# Shaping an antibody Fv against serine O-acetyltransferase

An arginine projects from a helix near the N terminus of the target, serine O-acetyltransferase from Erysipelotrichales, and meets two VH loops of the starting antibody. All structures here are computed, and every verdict on binding is a prediction drawn from the modeled interface.

Target: MNDLFRQDYEKFSKRKFSIIPCVLRIIKNYELRFLFILRKNQSSNSNIYNTILNHYMNRYGIEINSKKIGGGLQLIHPWGITVNTNAILGINVTLFKGCTIGVIETGKKQGNPNIGDNVTIYANATVCGNIKIGNNSVIASNSFVNFDVPDNSIVIGNPGKIYKKTEGE

Starting Fv: VH: EVQLQQSGPELVKPGASVKMSCKASGYTFLDYDMHWVKQKPGQGLEWIGYIDPFFDEIKYNEKFKGKATLTSDKSSSTAYMELSSLTSEDSAVYYCARGDALEYWGQGTLVTVSA VL: DIVMTQSPATLSVTPGDRVSLSCRASQSIYRNLHWYRQKSHESPRLLIKYVTQSVSGIPSRFSGSGSGSDFTLSINSVEPEDVGVYYCQNNEGDTLTFGSGTKLEIK

Here is the predicted structure of the unmutated complex.
Amino acid sequence: MNDLFRQDYEKFSKRKFSIIPCVLRIIKNYELRFLFILRKNQSSNSNIYNTILNHYMNRYGIEINSKKIGGGLQLIHPWGITVNTNAILGINVTLFKGCTIGVIETGKKQGNPNIGDNVTIYANATVCGNIKIGNNSVIASNSFVNFDVPDNSIVIGNPGKIYKKTEGE
Amino acid sequence: EVQLQQSGPELVKPGASVKMSCKASGYTFLDYDMHWVKQKPGQGLEWIGYIDPFFDEIKYNEKFKGKATLTSDKSSSTAYMELSSLTSEDSAVYYCARGDALEYWGQGTLVTVSA
Amino acid sequence: DIVMTQSPATLSVTPGDRVSLSCRASQSIYRNLHWYRQKSHESPRLLIKYVTQSVSGIPSRFSGSGSGSDFTLSINSVEPEDVGVYYCQNNEGDTLTFGSGTKLEIK
Repeated sequence: MNDLFRQDYEKFSKRKFSIIPCVLRIIKNYELRFLFILRKNQSSNSNIYNTILNHYMNRYGIEINSKKIGGGLQLIHPWGITVNTNAILGINVTLFKGCTIGVIETGKKQGNPNIGDNVTIYANATVCGNIKIGNNSVIASNSFVNFDVPDNSIVIGNPGKIYKKTEGE
Repeated sequence: EVQLQQSGPELVKPGASVKMSCKASGYTFLDYDMHWVKQKPGQGLEWIGYIDPFFDEIKYNEKFKGKATLTSDKSSSTAYMELSSLTSEDSAVYYCARGDALEYWGQGTLVTVSA
Repeated sequence: DIVMTQSPATLSVTPGDRVSLSCRASQSIYRNLHWYRQKSHESPRLLIKYVTQSVSGIPSRFSGSGSGSDFTLSINSVEPEDVGVYYCQNNEGDTLTFGSGTKLEIK
């Protein structure tokens, strides 16, 4: 088991990593199975794991195939999540159902997002383009973000508006 | 407390073999890979390989294939490294370290190859 | 084979200084980079894992930054106990490589 998956497991289970309970939870929980294969593909140069990952992406309706995702990734009701292959995600990122981390193919914001540490992206939010989402920030449900977001911020709405994150949020 | 206790220093002749140990305590041995690292006197660090004690998976740095052999004993929570066909280039301190971020290190085993 | 290049080779500083140690990978390794300090006659000790992740028991004056191929270890206010050799290590894929080290000295 690689350390990135151990971090994912601990976030998922809220328990200290242990190999026997981990194997049992992988068998029972499709979210954890997906993360296991994602991390195997991320840490391998073999096309076999990419083929297996593609199978699970199609089976579960989850499109995440970036190799640039920090440990502690949390997937909440992950149907319809789409993360561009070249997107960059920090540690302890949480992604909710239907959210999109997407590429912009032309213009001043051409490129892929760079998501910081401890970022939460809520249901059906869209984050796209060559932008940076600062650490500890929250992207609210149904928000649209194609601009840089500072650390410790909350973005709400479509188009998104930036607010300062208050203490204890 | 996680501790990695390595076997004591070895003085050996060229052409011989040496087997050193790394006894793990303070955690479940099967949960983490064990890595081995070489450091020649006054020099930097060089990765040798790892063993995954749960899956019995072993990976070597190509430079050390045929030189190093990694094994483990699950019942004693001990990882082993054997170095074969020793030369003066093998004189170094050898460390064991836990996990692929090398979070915990043993104290090192000094190997001196002297004619 | 990913080559890790550290600079400078030696850094002489005064206690209280803010210092930065550089580590460059020969290709993108994303954030699969770790920092260690080795004091004289001791084993290496992990300071920062995955570029920015804190390690229990390590003072908060140590921090890391960077991604891709360029990485920095920062010491906000150097203390005399920080003397030693600093190594970066890459674990991209299933193999590990170390940088050549930066020796930190106190003037």

Numbering is sequential along each chain. Antibody residues carry VH or VL; unprefixed residues belong to the target.

That arginine, Arg6, forms a salt bridge with VH Asp100 and packs against VH Tyr32. VH Phe54 covers Ile19 and Ile20, while VL Tyr30 lies against Lys68, Ile69 and Ile88. Each round mutates the parent sequence, the best design so far, and is compared with it.

Round 1. VH p.Asp31Gln with VL p.Asp94Gln is far less likely to bind, by the model. VH Gln31, in CDR-H1, keeps its hydrogen bonds but leaves Ser18, and VL Gln94, in CDR-L3, trades a faint touch on Ser43 for Asn45. The lost bridge between VH Asp100 and Arg6, and lost VH Phe54 packing on Ile20, may contribute.

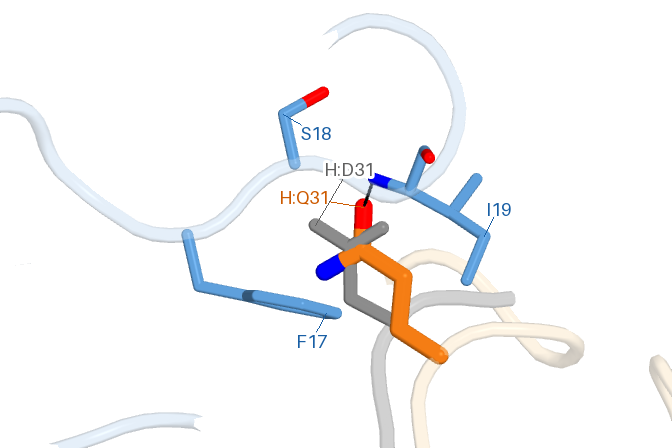
VH p.Asp31Gln near Phe17, Ser18 and Ile19, with the old side chain gray, the new one orange and target residues blue. Here and below, any dashes link polar atoms that lie close in one sampled model; some don't hold up in repeat predictions, and the text doesn't count them.

Round 2. VH p.Tyr32Thr and VH p.Phe54Leu lower the predicted chance of binding. VH Thr32 hydrogen-bonds to Arg6 and the Met1 backbone instead of packing on Arg6, and the salt bridge to Arg6 disappears. VH Leu54, in CDR-H2, keeps only Ile19. The new polar contacts apparently cannot replace broad aromatic surfaces.

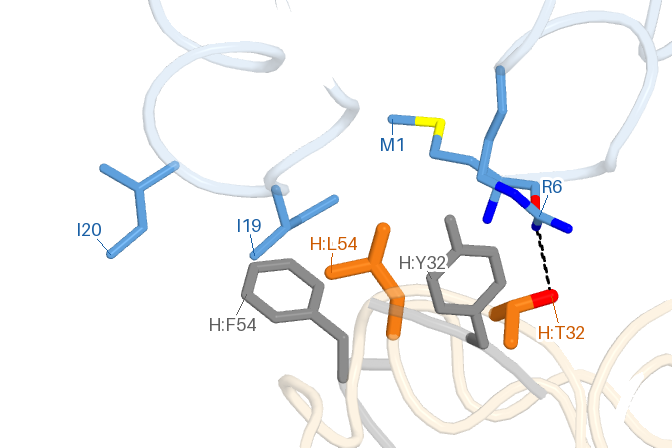
VH p.Phe54Leu and VH p.Tyr32Thr with Met1, Arg6, Ile19 and Ile20.

Round 3. VH p.Leu30Gly, VH p.Phe54Gly, VH p.Asp100Ser and VL p.Arg31Leu make binding much less likely in the model, which finds no reliable placement. Together they remove hydrophobic cover from Ile19 and Ile20 and the charges that pair with Arg6 and Asp117. No single loss can be blamed.

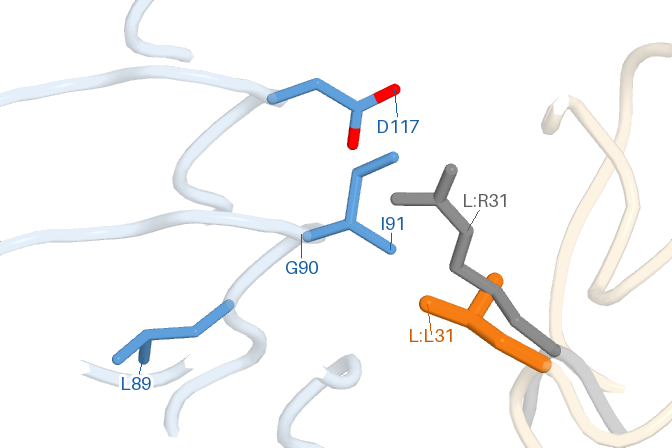
VL p.Arg31Leu, laid onto the parent pose, near Leu89, Gly90, Ile91 and Asp117.

Round 4. With VH p.Leu30Asn, VH p.Tyr32Pro, VH p.Asp100Asn and VL p.Tyr30Asp, predicted binding becomes far less likely, and the pose is uncertain. Arg6 is denied both its aromatic neighbor and its charged partner. In CDR-L1, a short carboxylate probably suits Ile69 and Ile88 poorly.

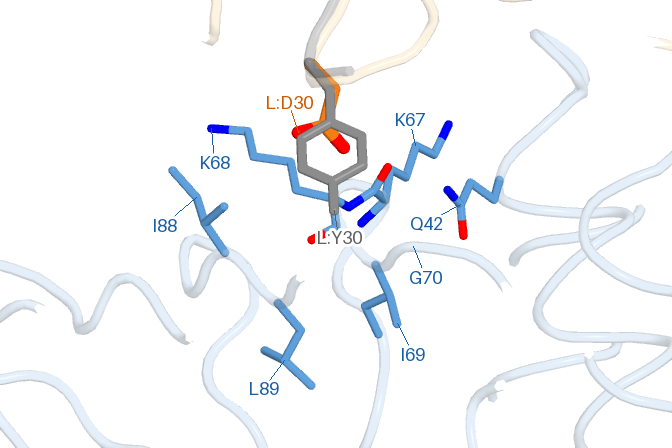
VL p.Tyr30Asp, laid onto the parent pose, near Lys68, Ile69, Gly70, Ile88 and Leu89.

Round 5. VH p.Phe54Tyr plus VH p.Ala101Ser is more likely to bind, by the model, and becomes the parent sequence. VH Tyr54 keeps Ile19 and exchanges Ile20 for Val23, farther along that helix. In CDR-H3, VH Ser101 just reaches Asp3, and VH Asp100 adds packing on Asn2. Either mutation could explain the gain.

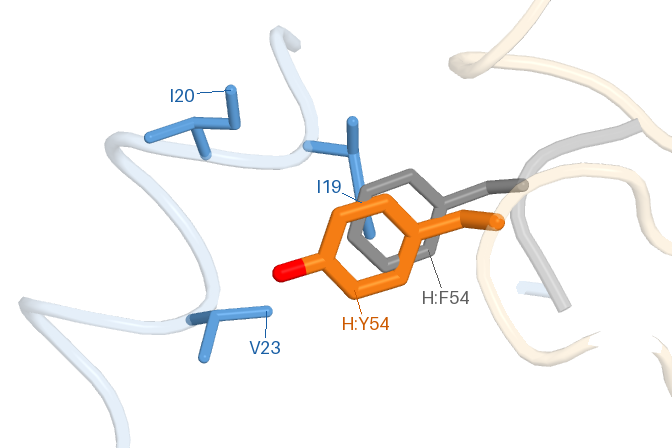
VH p.Phe54Tyr with Ile19, Ile20 and Val23.

Round 6. The model rates VH p.Tyr54Leu with VL p.Asp94Trp far less likely to bind and cannot settle on a pose. Leucine offers less surface to Ile19 and Val23. VL Asp94, which in this parent hydrogen-bonds to Asn45 and the Ser43 backbone, gives way to a bulky ring that may not fit there.

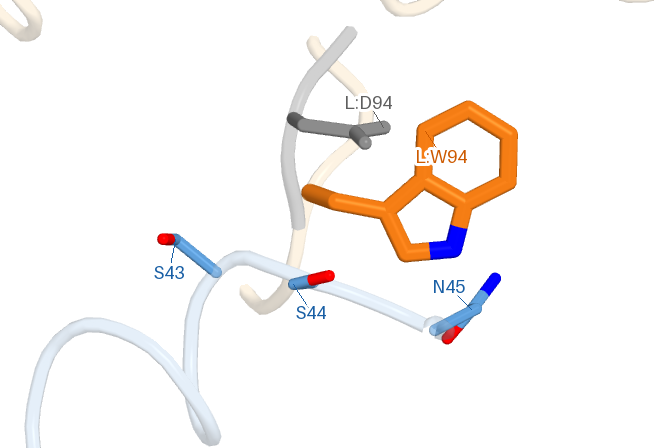
VL p.Asp94Trp near Ser43, Ser44 and Asn45.

Round 7. VH p.Leu30Val and VL p.Gln53Ala sharply reduce the modeled likelihood of binding. VH Val30 grazes Ile19 just as leucine did. VL Ala53, in CDR-L2, loses glutamine's hydrogen bond to Gln7 and its packing on Ile91, making this truncation the likelier cause.

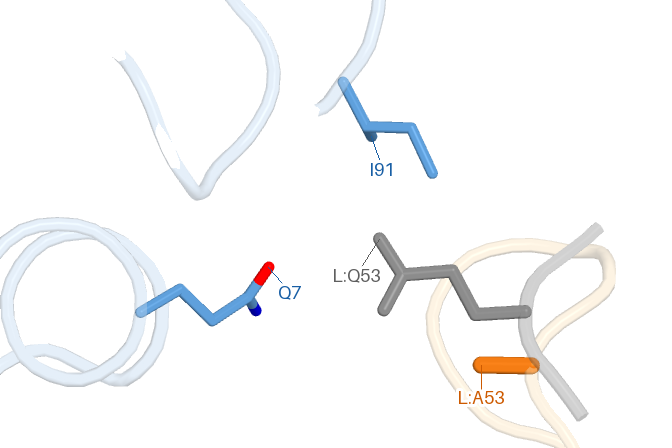
VL p.Gln53Ala with Gln7 and Ile91.

Round 8. VH p.Asp100Tyr with VL p.Leu96Val is predicted to be much less likely to bind. VH Tyr100 packs along Met1, Asn2 and Asp3 but gives up the Arg6 bridge and the hydrogen bond to the Asp3 backbone. Removing a like charge beside Asp3 seems insufficient compensation. VL residue 96 has no lasting contact in either form.

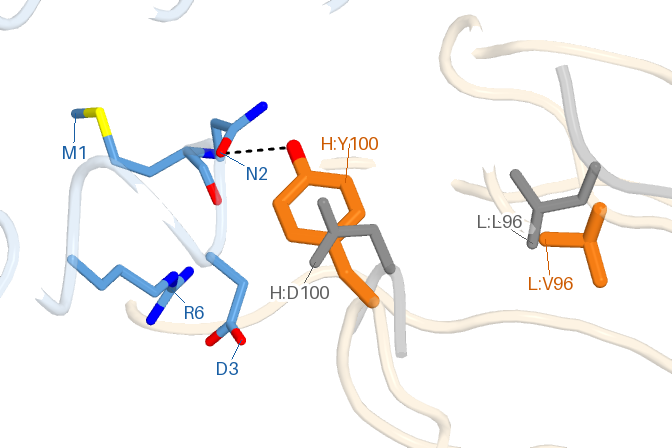
VH p.Asp100Tyr and VL p.Leu96Val, with Met1, Asn2, Asp3 and Arg6.

Round 9. VH p.Leu30Ile and VL p.Val51Ala raise the modeled likelihood of binding, and both enter the parent sequence. VH Ile30 packs on Ile19 and Ile20, where leucine only skimmed Ile19. It may combine branching near the backbone with reach that valine lacks. VL Ala51 makes no steady contact, though an indirect effect remains possible.

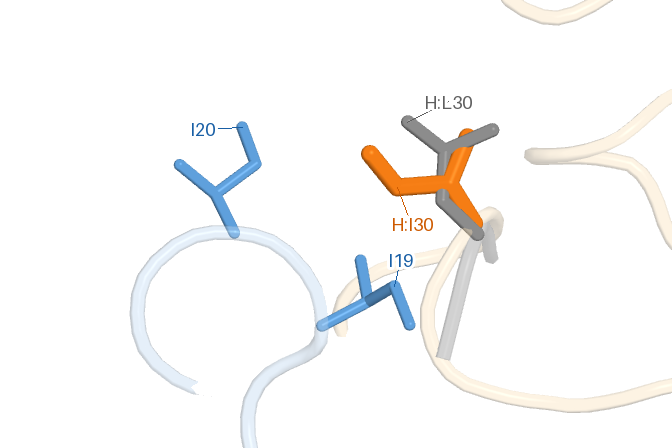
VH p.Leu30Ile with Ile19 and Ile20.

Round 10. Binding is far less likely, by the model, with VH p.Asp31Val and VH p.Phe55Met. The pose shifts: VH Val31 loses Phe17, Ser18 and the hydrogen bonds to Arg6 and Ile19, while VH Met55 abandons the packing on Met1. VH Ile30 and VH Tyr54 slip off Ile19. New salt bridges to Lys40 and Arg6 apparently cannot offset this.

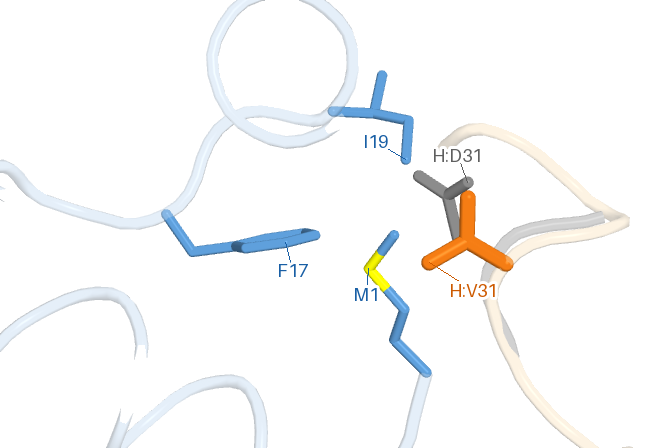
VH p.Asp31Val, with the old binder laid onto the new pose, near Met1, Phe17 and Ile19.

Round 11. VH p.Asp33Gln with VH p.Asp100Glu is about as likely to bind, by the model, so the parent sequence stays. VH Gln33 remains marginal to Met1 and Arg6. VH Glu100 preserves the packing on Asn2 and Asp3 and the bond to the Asp3 backbone. It avoids the close like charge, without evident benefit.

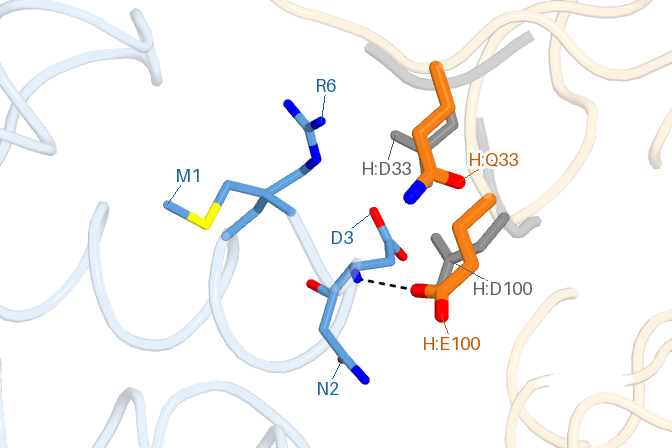
VH p.Asp100Glu and VH p.Asp33Gln with Met1, Asn2, Asp3 and Arg6.

Round 12. VH p.Phe55Met and VL p.Asp94His leave the Fv less likely to bind in the model. VH Met55 again fails to hold Met1, suggesting that a flat ring serves better than a flexible chain. VL His94 loses the backbone hydrogen bond to Ser43 and merely brushes Asn45.

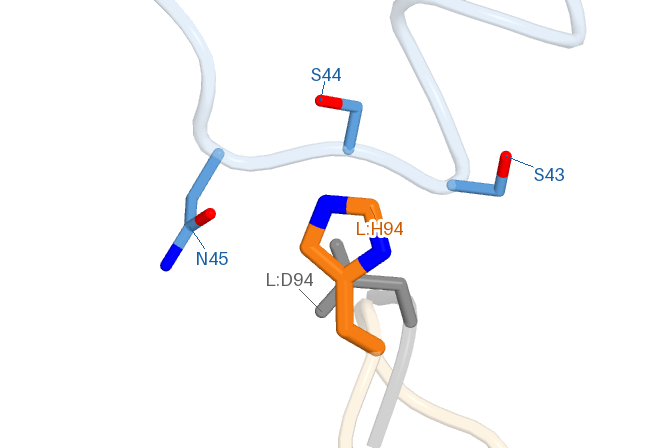
VL p.Asp94His near Ser43, Ser44 and Asn45.

Round 13. The predicted chance of binding falls with VH p.Ile30Met and VH p.Tyr32Gln. VH Met30 only skims Ile19 and Ile20. VH Gln32, like threonine earlier, replaces packing on Arg6 with a hydrogen bond. Both changes plausibly loosen the fit of CDR-H1.

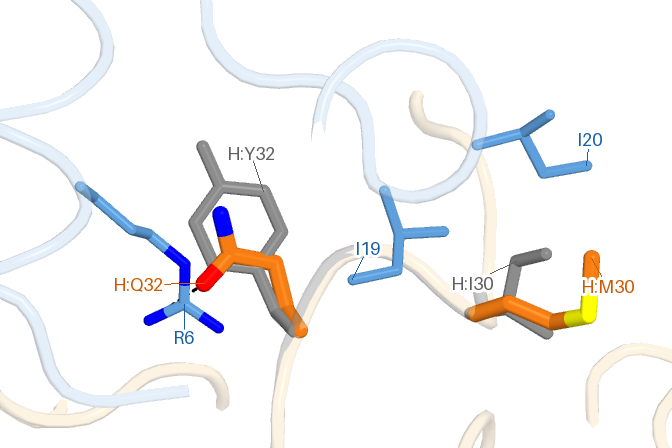
VH p.Ile30Met and VH p.Tyr32Gln with Arg6, Ile19 and Ile20.

Round 14. VH p.Tyr54Trp with VL p.Tyr30Asp is far less likely to bind, by the model, and yields no dependable pose. Aspartate again removes the ring lying on Lys68, Ile69 and Ile88. Tryptophan might crowd Ile19 and Val23, but its own effect is unresolved.

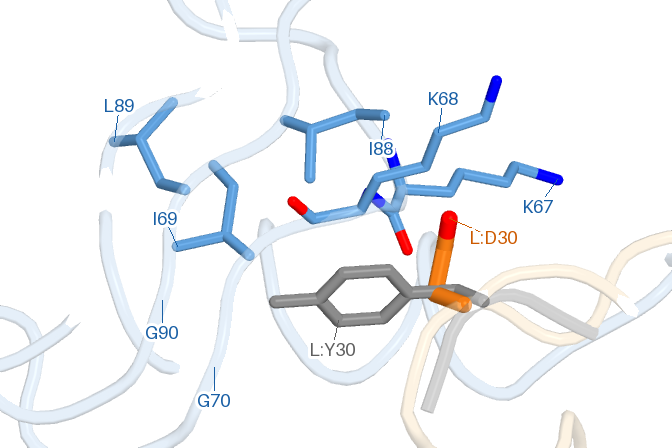
VL p.Tyr30Asp, laid onto the parent pose, near Lys68, Ile69, Gly70, Ile88 and Leu89.

Round 15. VH p.Gly99Ser, VL p.Tyr30Phe, VL p.Asp94Gly and VL p.Leu96Phe make binding more likely, by the model, and all are kept. VH Ser99 adds a hydrogen bond to Asp3. VL Phe30 loses tyrosine's bonds to the Gly70 and Leu89 backbones but keeps its packing and adds Gly70, suggesting that the ring matters more than the hydroxyl. VL Gly94 retains the Ser43 backbone bond; VL Phe96 has no steady contact. Elsewhere, VH Asp33 gains a bridge to Arg6, while VL Lys49 loses one to Asp3. The credit remains shared.

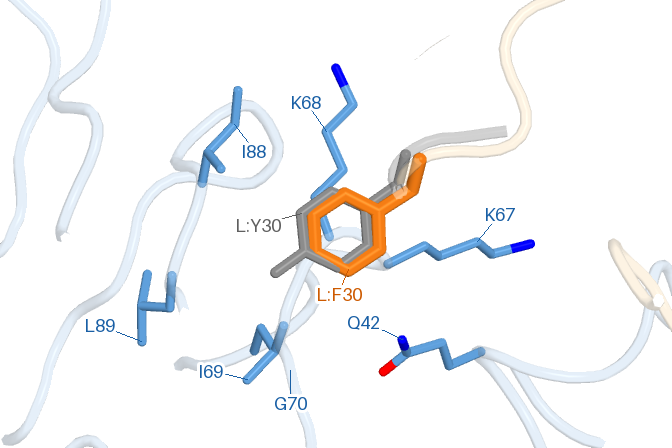
VL p.Tyr30Phe with Lys68, Ile69, Gly70, Ile88 and Leu89.

The best design combines the mutations of rounds 5, 9 and 15. Its modeled interface is confident, and it is predicted to be far more likely to bind than the starting Fv.

Final Fv: VH: EVQLQQSGPELVKPGASVKMSCKASGYTFIDYDMHWVKQKPGQGLEWIGYIDPYFDEIKYNEKFKGKATLTSDKSSSTAYMELSSLTSEDSAVYYCARSDSLEYWGQGTLVTVSA VL: DIVMTQSPATLSVTPGDRVSLSCRASQSIFRNLHWYRQKSHESPRLLIKYATQSVSGIPSRFSGSGSGSDFTLSINSVEPEDVGVYYCQNNEGGTFTFGSGTKLEIK

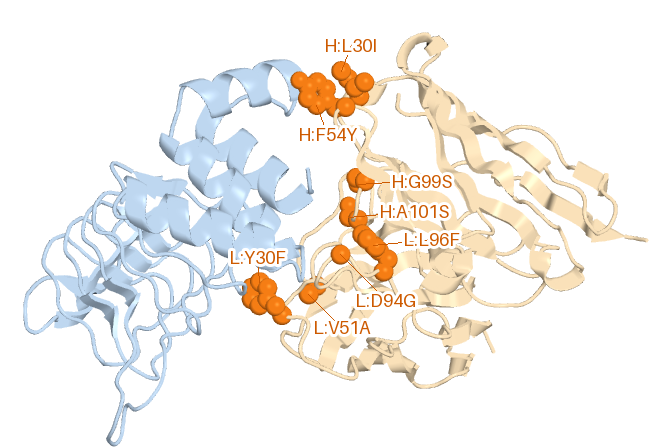
The final complex, with the target pale blue, the binder pale orange and side chains that differ from the start as orange spheres.

Although mutations always came in groups, the predictions favor a consistent pattern. Ile19, Ile20, Val23 and Met1 want hydrophobic cover from VH Ile30, VH Tyr54 and VH Phe55. Arg6 favors the ring of VH Tyr32 and a nearby carboxylate, finally supplied by VH Asp33, with VH Asp31 holding the neighboring contacts. Asp3 suits small hydroxyls at VH 99 and 101, alongside aspartate or glutamate at VH 100.

On the VL side, the predictions favor an aromatic ring at position 30 against Ile69 and Ile88, with Arg31 of VL paired to Asp117, VL Tyr50 on Asp3 and Leu4, and VL Gln53 reaching Gln7 and Ile91. They disfavor bulk at VL 94, aspartate at VL 30, methionine at VH 30 or 55, and trading established packing for isolated polar contacts.